# A nanobody against a bacterial phosphopantetheine-binding protein

The target was a bacterial phosphopantetheine-binding protein, or possibly one domain of it.

Target sequence: MAVTANDVLELMKEAGIKASVVASLKNDVPLLSQGMDSLDIPIVAAAVEAKYGVKLSSAQSSQLKTINDLAAFLSK

Starting nanobody, numbered sequentially rather than by an antibody scheme: QVQLQESGGGLVQPGGSLRLSCAASGTILGDSATGWYRQAPGKERELVASITSLGVPWYAESVEGRFTISRDNVKNTLYLQMNSLKPEDTAMYYCRDKRTKSWGQGTQVTVSS

Co-folded model of the target and the binder:
């Protein structure tokens, strides 16, 4: 199942991250380096589990730093 | 004006327990994600536990199974129950609401024999 960067961005919006914040994100830049709130990381992890059935550990969450990283991980 | 006041820290022996409280004013904790962070000397502040507006908790791997986050929406208070404390849990602990722009003073937790 191919998961794209756009699929991840849409999921973030559906999870409740402000649309203006999501619109400003760059796909290949670490989320926390571009002003994303550290409290949004658990929100995204919960949404990923709900949609794709994949539980992200805190260790995996720290290794999946960009939207592209997450999309590639989910495409496996 | 948003104010977050942490309390409940102290000195405890390894294996001990503490319950931290975060009383909030000027914001409603249940309306957004909230969490507990900690900062040990010489280290960056790290997110330890969080809870969403719907009550879904998240824990850092280092504390999972030992710490429990909860929120009392009536008292507008966030809690962190810390069990089986280890020396590596020693840090200043801070609560944060996603909408707040500042950190409080924190509450010190020290785990030593």
């Amino acid at each position: 199942m191919a998961v794209t960067a756009n699929d991840v961005l849409e999921l973030m919006k559906e999870a409740g991250i402000k649309a203006s914040v999501v619109a400003s994100l760059k796909n290949d830049v670490p989320l926390l380096s571009q002003g994303m709130d550290s409290l949004d990381i658990p929100i995204v992890a919960a949404a990923v589990e709900a949609k794709y059935g994949v539980k992200l550990s805190s260790a995996q969450s720290s290794q999946l730093k960009t939207i592209n990283d997450l999309a590639a991980f989910l495409s496996k | 004006q948003v104010q977050l006041q942490e309390s409940g820290g102290g000195l405890v022996q390894p294996g001990g327990s503490l319950r931290l409280s975060c009383a909030a004013s000027g914001t409603i904790l249940g309306d957004s994600a909230t969490g507990w962070y900690r900062q040990a000397p010489g280290k960056e502040r790290e997110l330890v536990a969080s809870i969403t507006s719907l009550g879904v908790p998240w824990y850092a791997e280092s504390v999972e199974g030992r710490f429990t986050i909860s929120r009392d929406n009536v008292k507008n208070t966030l809690y962190l129950q810390m069990n089986s404390l280890k020396p590596e849990d020693t840090a200043m602990y801070y609560c944060r609401d996603k909408r707040t722009k500042s950190w409080g003073q924190g509450t010190q937790v020290t785990v030593s024999s």

All structures and binding effects described here are model predictions, and experiments might show something different.

## CDR2 and its neighbours

Trial 1 made L54S in the binder's second complementarity-determining region (CDR2), and predicted affinity stayed about the same. Neither the leucine version nor the smaller, polar serine version could be placed reliably on the target. The starting design remained the parent, the best design so far and the basis for the next mutation.

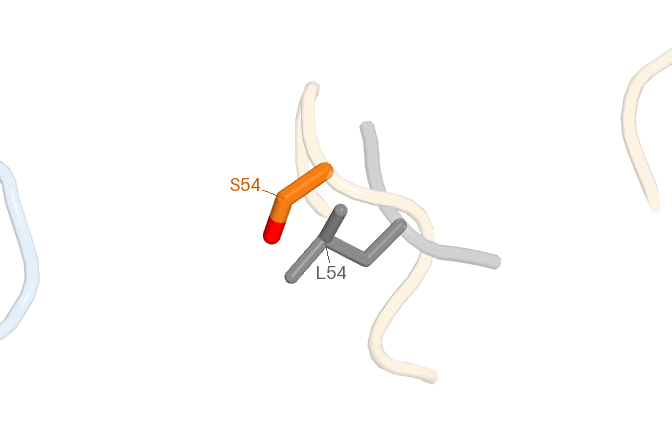
L54S, with no target residue near enough to draw; close-ups show the old side chain in gray, the new one in orange and any target residues in blue. Only one of the repeated predictions is pictured each time, with dashes for its possible hydrogen bonds; the discussion ignores those that don't recur across predictions.

Trial 2 combined S50L/Y59S in CDR2, and predicted affinity fell. Position 50 gained hydrophobic bulk while position 59 lost an aromatic ring. With the binding mode still uncertain, no contact could account for the decline.

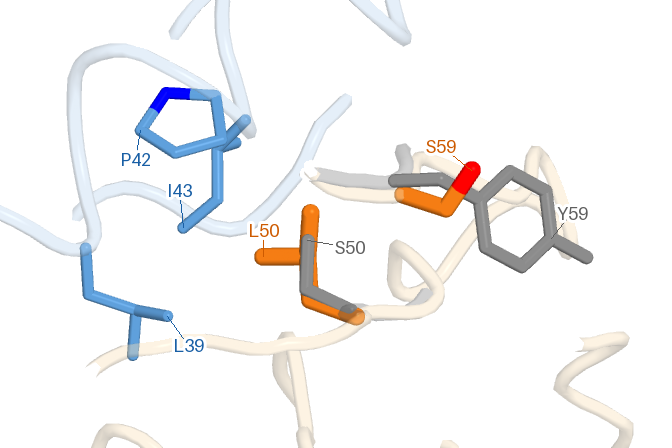
S50L/Y59S near target Leu39, Pro42 and Ile43, with the parent laid onto the variant's pose.

In trial 3, G35D/S50H/Y59M/K98Y also lowered predicted affinity. The mutations spanned all three CDRs, adding a negative charge and removing a positive one, but again there was no dependable complex to interpret.

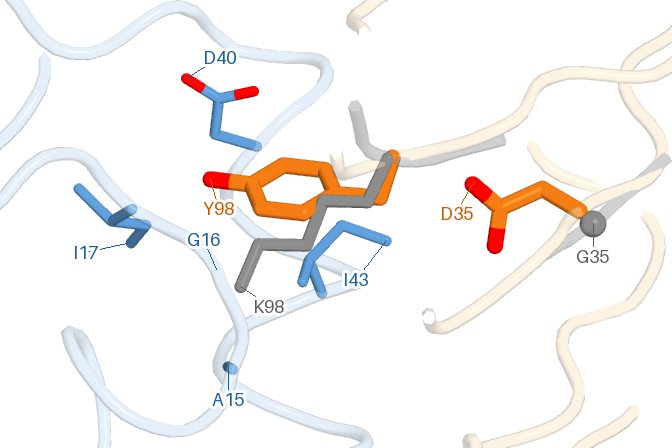
K98Y and G35D near target Ala15, Gly16, Ile17, Asp40 and Ile43, with the parent laid onto the variant's pose.

Trial 4 introduced S50G/T52S in CDR2, and predicted affinity rose. The binder now took up a defined position, with its Gly50 grazing target Pro42 and its Ser52 lightly touching target Pro42 and Ala46. Both mutations removed bulk, which may have let CDR2 approach this nonpolar helical surface, although the trial could not separate their effects. The double mutant became the parent.

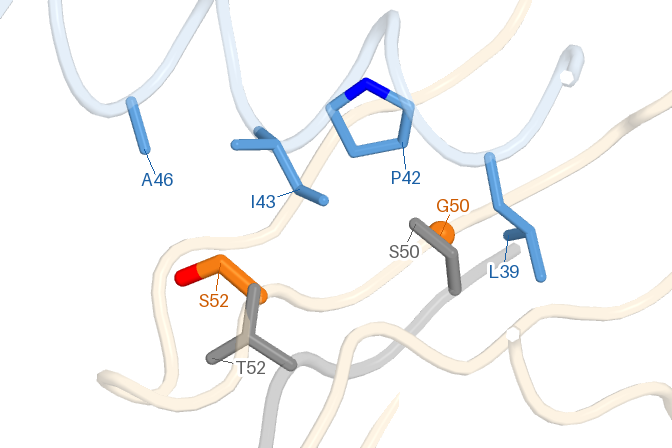
T52S and S50G beside target Leu39, Pro42, Ile43 and Ala46.

## CDR3 and the flanks of CDR2

With R96F/K98R in CDR3, trial 5 brought a large fall in predicted affinity. In the parent, binder Arg96 formed a salt bridge with target Asp37 and lay against Leu39. Binder Lys98 paired with target Asp40 while resting on Asp37, Leu39 and Ile43. The variant had no reliable placement. Phenylalanine cannot form a salt bridge, which offered one explanation, but the broader arginine tip at position 98 might also have fitted poorly.

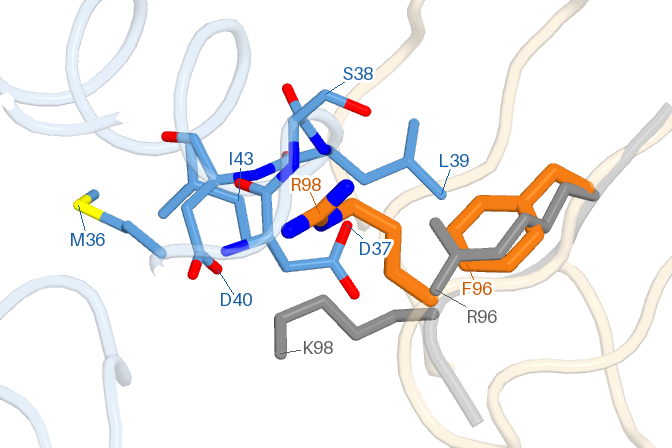
K98R and R96F near target Asp37, Leu39, Asp40 and Ile43, with the variant laid onto the parent's pose.

Trial 6 tested G50S/Y59A, and predicted affinity fell. The restored binder Ser50 brushed target Leu39 as well as Pro42, while Ala59 lost the tyrosine's faint contact with target Ser58. Elsewhere, binder Leu47 gained packing on target Leu39, but binder Tyr37 lost its packing on Ser38 and Leu39, as did binder Val56 on target Ala46. These changes suggested that the binder sat less snugly along the helix.

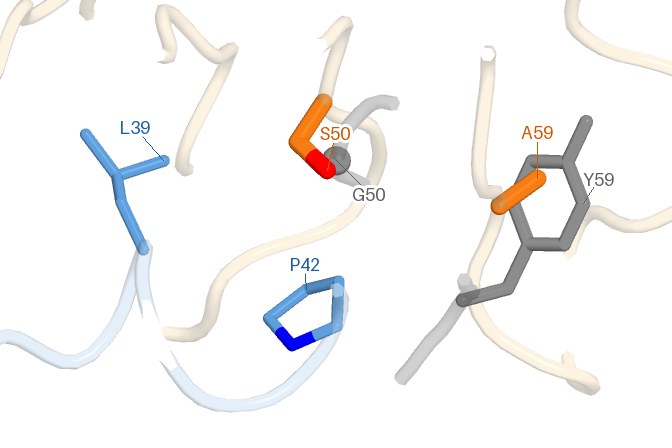
G50S/Y59A with target Pro42 and Leu39.

In trial 7, I51E/V56F/W58V/R96H sent predicted affinity sharply down, and the model no longer settled on a complex. The parent's Trp58 had covered target Ile41, Pro42 and Ser61 and hydrogen-bonded to that serine. Its Val56 had met target Ala46, and its Ile51 had just reached Pro42. Shrinking the tryptophan, enlarging the valine, introducing a charge at position 51 or losing the Arg96 salt bridge could each have contributed.

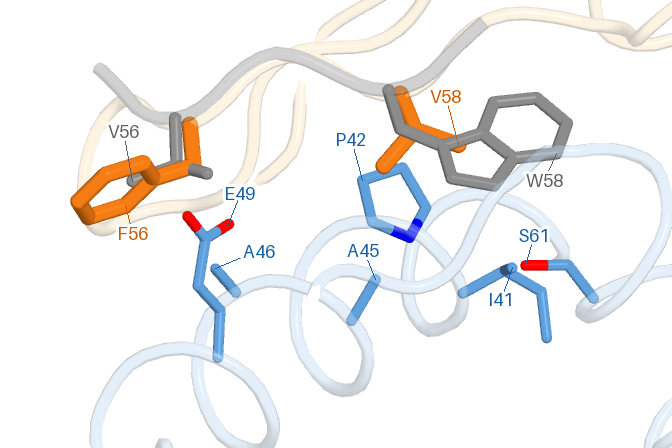
W58V and V56F near target Ile41, Pro42, Ala46 and Ser61, with the variant laid onto the parent's pose.

## CDR1 and CDR3 around target Leu39 and Asp40

Trial 8 paired T34V in CDR1 with K98H in CDR3, and predicted affinity fell steeply. Binder Thr34 had made only marginal contact with target Leu39, whereas Lys98 had supplied packing and the salt bridge to target Asp40. Histidine, shorter and mostly uncharged, may have been a poor substitute, but the variant could not be placed with confidence and neither mutation was tested alone.

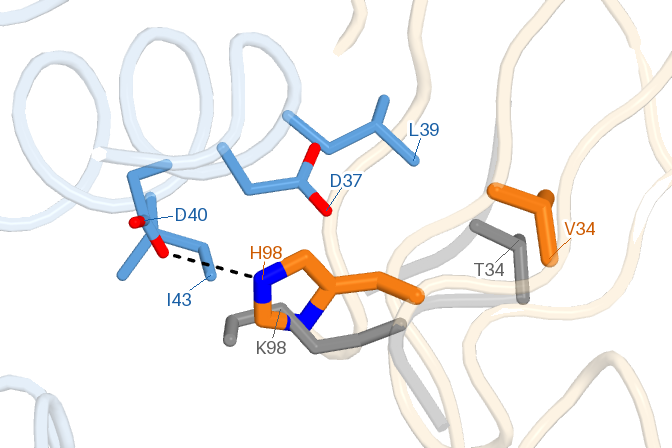
K98H and T34V with target Asp37, Leu39, Asp40 and Ile43.

Trial 9 made A33T/P57T/D97F/K98S, and predicted affinity rose greatly. Binder Ala33 had packed only against target Ile43; Thr33 also reached Leu39 and hydrogen-bonded to Asp40. Threonine, with both a methyl and a hydroxyl group, suits such a mixed surface. Binder Ser98 replaced the lysine's salt bridge to Asp40 with a hydrogen bond and still lay against Asp37. The new Thr57 and Phe97 only skimmed the target, although removing binder Asp97 may have eased repulsion from this acidic patch.

The binder also shifted. Its Ser52 now hydrogen-bonded to the backbone of target Ala15 and packed against Ile43, and its Leu47 met target Leu39. Binder Tyr37 lost its hold on target Ser38, and binder Val56 its packing on Ala46. No single mutation could be credited, and all four passed into the new parent.

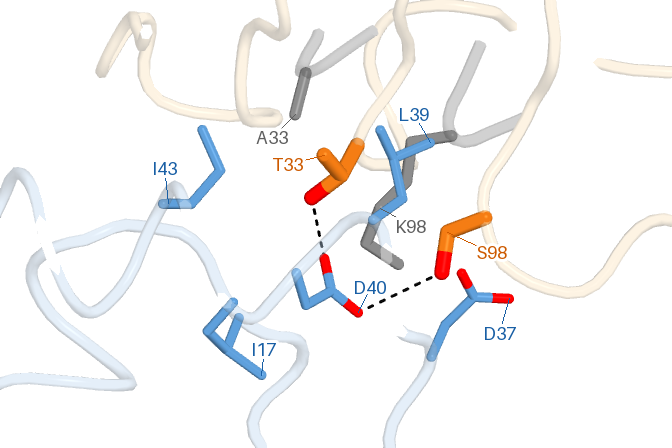
K98S and A33T with target Ile17, Asp37, Leu39, Asp40 and Ile43.

## The CDR2 tip and adjacent CDR1

Trial 10 repeated L54S in this new background, leaving predicted affinity essentially unchanged. Binder Leu54 had rested on target Ala15 and Gly16, whereas serine hydrogen-bonded to the backbone of Glu14, Ala15 and Gly16. The end of a helix exposes polar backbone groups, so hydrogen bonding apparently made up for the lost packing. The parent kept Leu54.

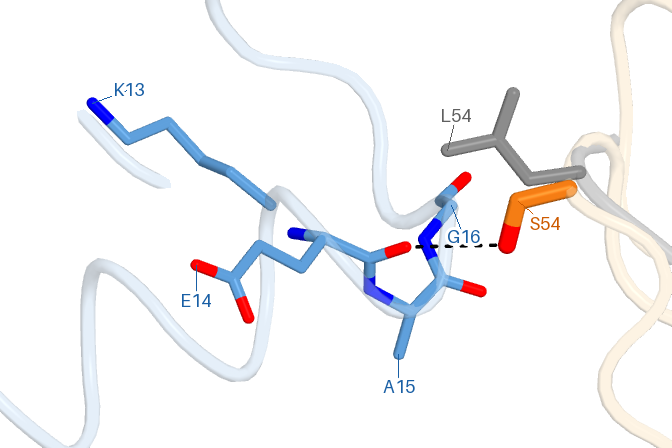
L54S beside target Lys13, Glu14, Ala15 and Gly16.

Trial 11 restored two starting residues through S52T/S98K, and predicted affinity dropped sharply. Binder Lys98 regained its salt bridge with target Asp40, but binder Thr33 lost its hydrogen bond to the same residue. Binder Thr52 still met target Ile43 but lacked the bond to Ala15, and binder Leu54 no longer packed on that alanine. Recovering a salt bridge was evidently not enough to offset the other changes.

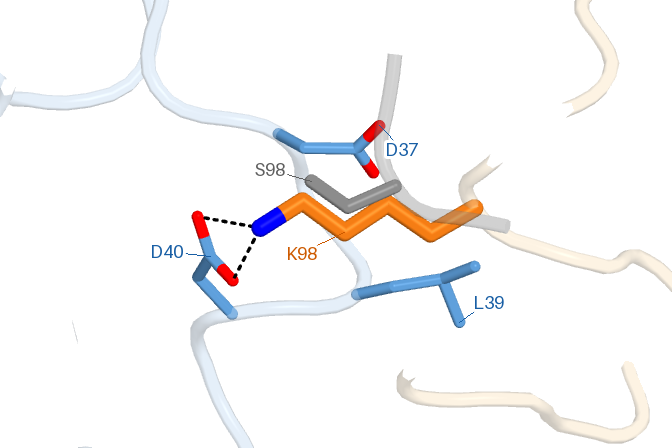
S98K with target Asp37, Leu39 and Asp40.

Trial 12 tested S52T alone, which sufficed for a large fall in predicted affinity. Here binder Thr52 kept the backbone hydrogen bond to target Ala15 and packed against Ala15, Gly16 and Ile43. Its neighbours fared worse: binder Thr33 and Val56 lost their packing on Ile43, and Leu54 lost its packing on Ala15. The extra methyl group probably acted as a wedge, gaining contacts for one residue while holding others away from the target.

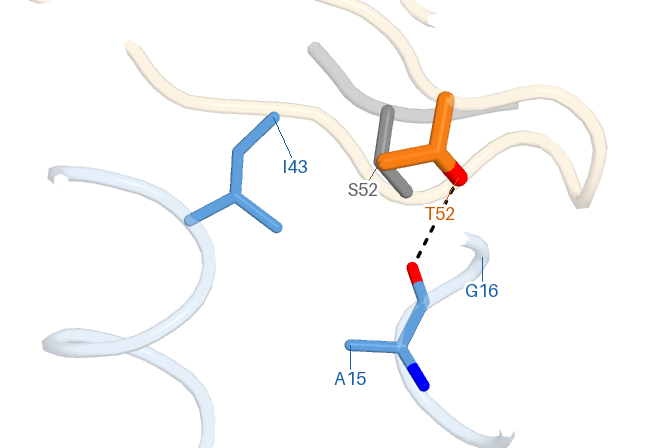
S52T among target Ala15, Gly16 and Ile43.

In trial 13, the CDR1 mutation S32H raised predicted affinity. Neither serine nor histidine at this position touched the target consistently. Elsewhere, binder Arg96 and Ser98 gained packing on target Leu39, while Ser98 lost its hydrogen bond to Asp40. The contacts did not clearly explain the gain, which may have arisen indirectly through loop shape. His32 was carried forward in the new parent.

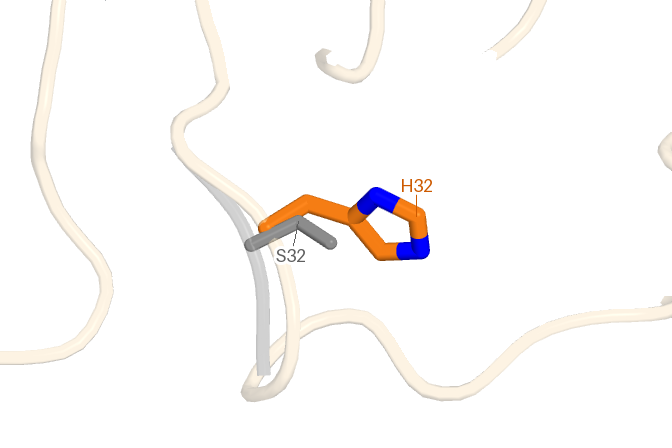
S32H, with no target residue close enough to be shown.

Trial 14 combined T33Q/S52A/L54Q/S98N, and predicted affinity fell far below the parent's. Binder Gln33 kept its packing and reached target Gly16 but lost the hydrogen bond to Asp40. Binder Ala52, lacking a hydroxyl, lost the bond to target Ala15 and only grazed Ile43, while binder Tyr37 and Val56 traded their packing for other contacts. New hydrogen bonds from binder Gln54 to the target Glu14 backbone and from binder Asn98 to Asp40 did not compensate. This suggested that the small hydroxyl-bearing residues were hard to replace.

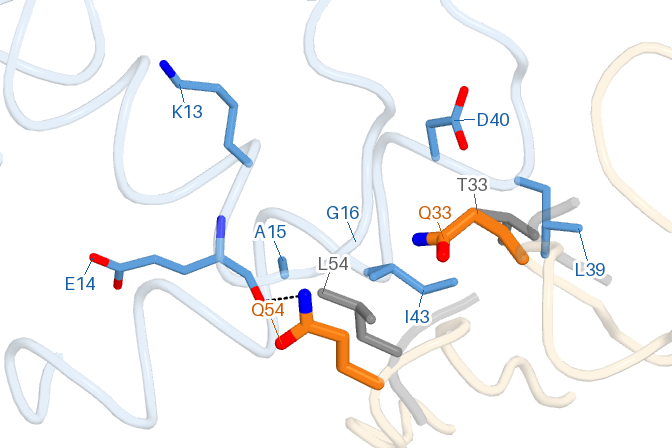
T33Q and L54Q with target Glu14, Gly16, Leu39, Asp40 and Ile43.

With S52N/S53D in trial 15, predicted affinity again fell steeply. Binder Asn52 preserved the hydrogen bond to target Ala15 but not the packing on Ile43, and Asp53 lost the bond that serine had made to the target Gly16 backbone. Binder Thr33, Leu54 and Val56 also lost packing. The larger side chains, one of them charged, seemed unable to sit as close to the target's backbone.

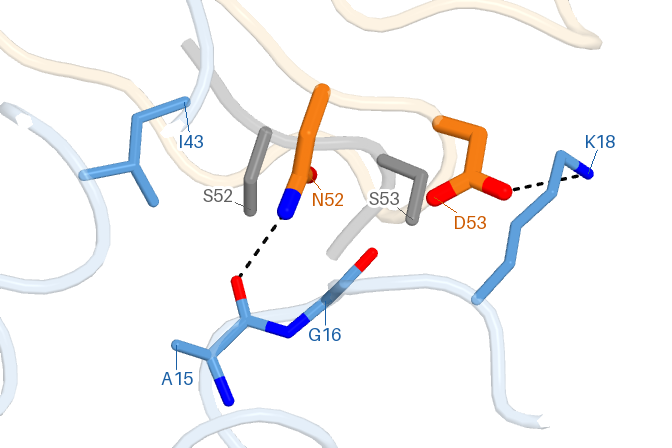
S52N/S53D beside target Ala15, Gly16, Lys18 and Ile43.

Trial 16 introduced G50S/S52D, and the loss of predicted affinity was large. In the parent, Gly50 and Ser52 both lay by target Ile43, with Ser52 bonded to the Ala15 backbone; the variant had no trustworthy binding mode. A carboxylate is costly to bury and cannot donate a hydrogen bond as serine does, though added bulk at position 50 may also have mattered.

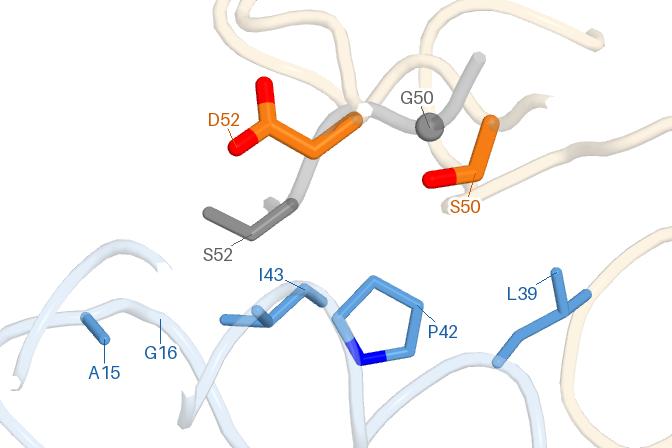
S52D and G50S with target Ala15, Gly16, Leu39, Pro42 and Ile43.

## CDR3 and target Asp37

Trial 17 made the single mutation R96H, and predicted affinity fell. Binder Arg96 had formed a salt bridge with target Asp37 and packed against Leu39, whereas histidine only brushed Leu39. Arginine's long chain and positive tip appeared to suit a spot where acidic and hydrophobic residues lay side by side.

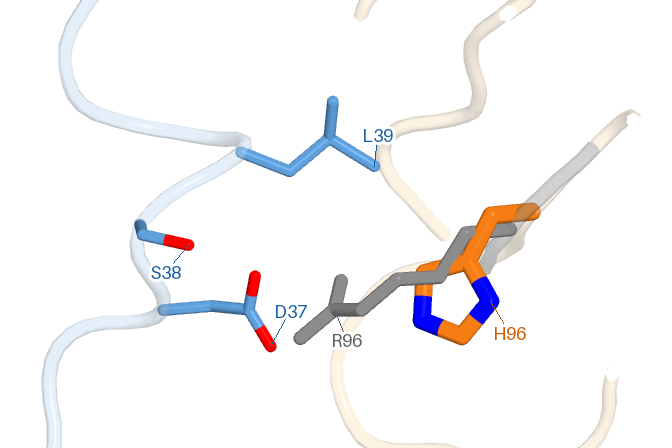
R96H beside target Asp37, Ser38 and Leu39.

In trial 18, L54F/R96I/S98I/R99W greatly reduced predicted affinity and left the binder's placement uncertain. The parent's Arg99 had sat near the like charge of target Lys18 while making a backbone hydrogen bond to Asp37, so replacing it might have relieved some repulsion. However, the mutations also removed the Arg96 salt bridge, turned the CDR3 residues around target Asp37 hydrophobic and enlarged the CDR2 tip. Their separate costs could not be resolved.

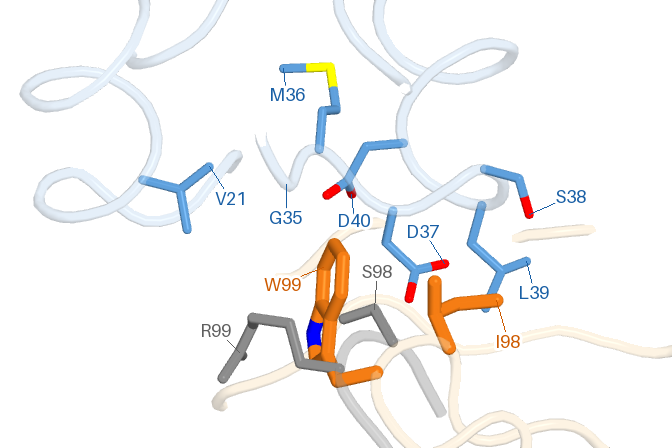
R99W and S98I near target Val21, Asp37, Leu39 and Asp40, with the variant laid onto the parent's pose.

Trial 19 tested R96G, and predicted affinity fell sharply. Glycine lost the salt bridge to target Asp37 and scarcely reached Leu39, and binder Ser98 also lost its packing on Leu39. The fall exceeded that with histidine, perhaps because histidine still filled some space and supported the loop, whereas glycine left a gap and a more flexible backbone.

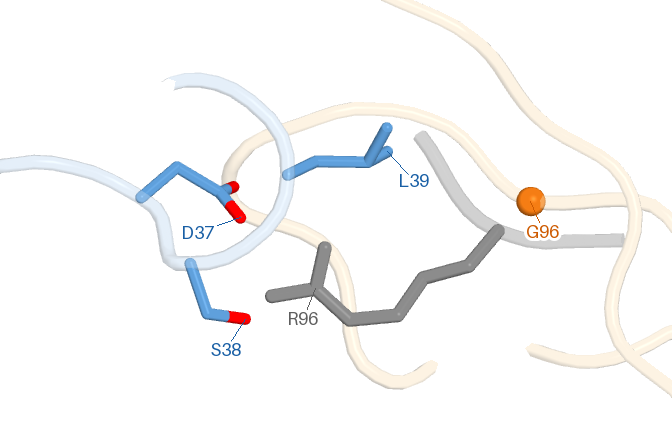
R96G beside target Asp37, Ser38 and Leu39.

## The interface as a whole

The best design came from trial 13 and carried S32H/A33T/S50G/T52S/P57T/D97F/K98S. Its predicted affinity was far above that of the starting nanobody, and its interface was modelled with confidence.

Final sequence: QVQLQESGGGLVQPGGSLRLSCAASGTILGDHTTGWYRQAPGKERELVAGISSLGVTWYAESVEGRFTISRDNVKNTLYLQMNSLKPEDTAMYYCRFSRTKSWGQGTQVTVSS

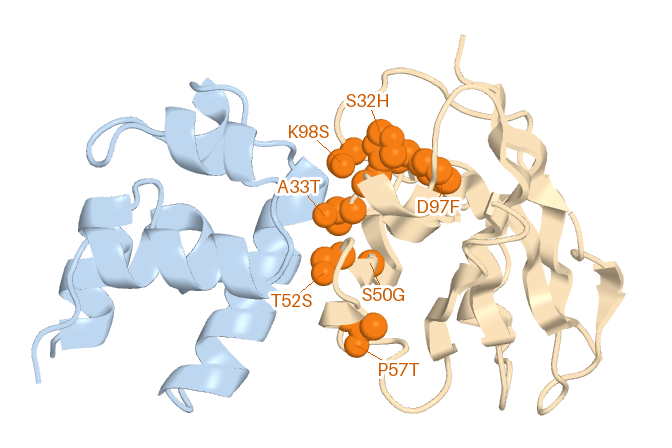
The final complex, with the target in pale blue, the binder in pale orange and side chains that differ from the start as orange spheres.

The predictions favored a binder that covered the target's hydrophobic Leu39, Pro42 and Ile43 while offering polar partners around them. Binder Tyr37 and Leu47 in the framework and Val56 and Trp58 in CDR2 supplied aromatic and aliphatic cover. On the acidic side, the preferred binder residues were a long, positive arginine at 96 for target Asp37 and a compact threonine at 33 for Asp40, with serine at 98. Of these three, only Arg96 was tested alone.

Near target Ala15 and Gly16, the predictions favored small hydrogen-bonding side chains, most clearly serine at binder position 52 and probably also at 53. Position 54 accepted either leucine or serine. Glycine at 50 was supported only in combination with other mutations, and histidine at 32 helped without steady contact. The changes to avoid, by these predictions, were added bulk at 52, even one methyl group, and loss of the arginine at 96. Combined mutations also argued, less directly, against larger residues at 50, acidic residues in CDR2 and hydrophobic replacements for the polar CDR3 residues facing target Asp37.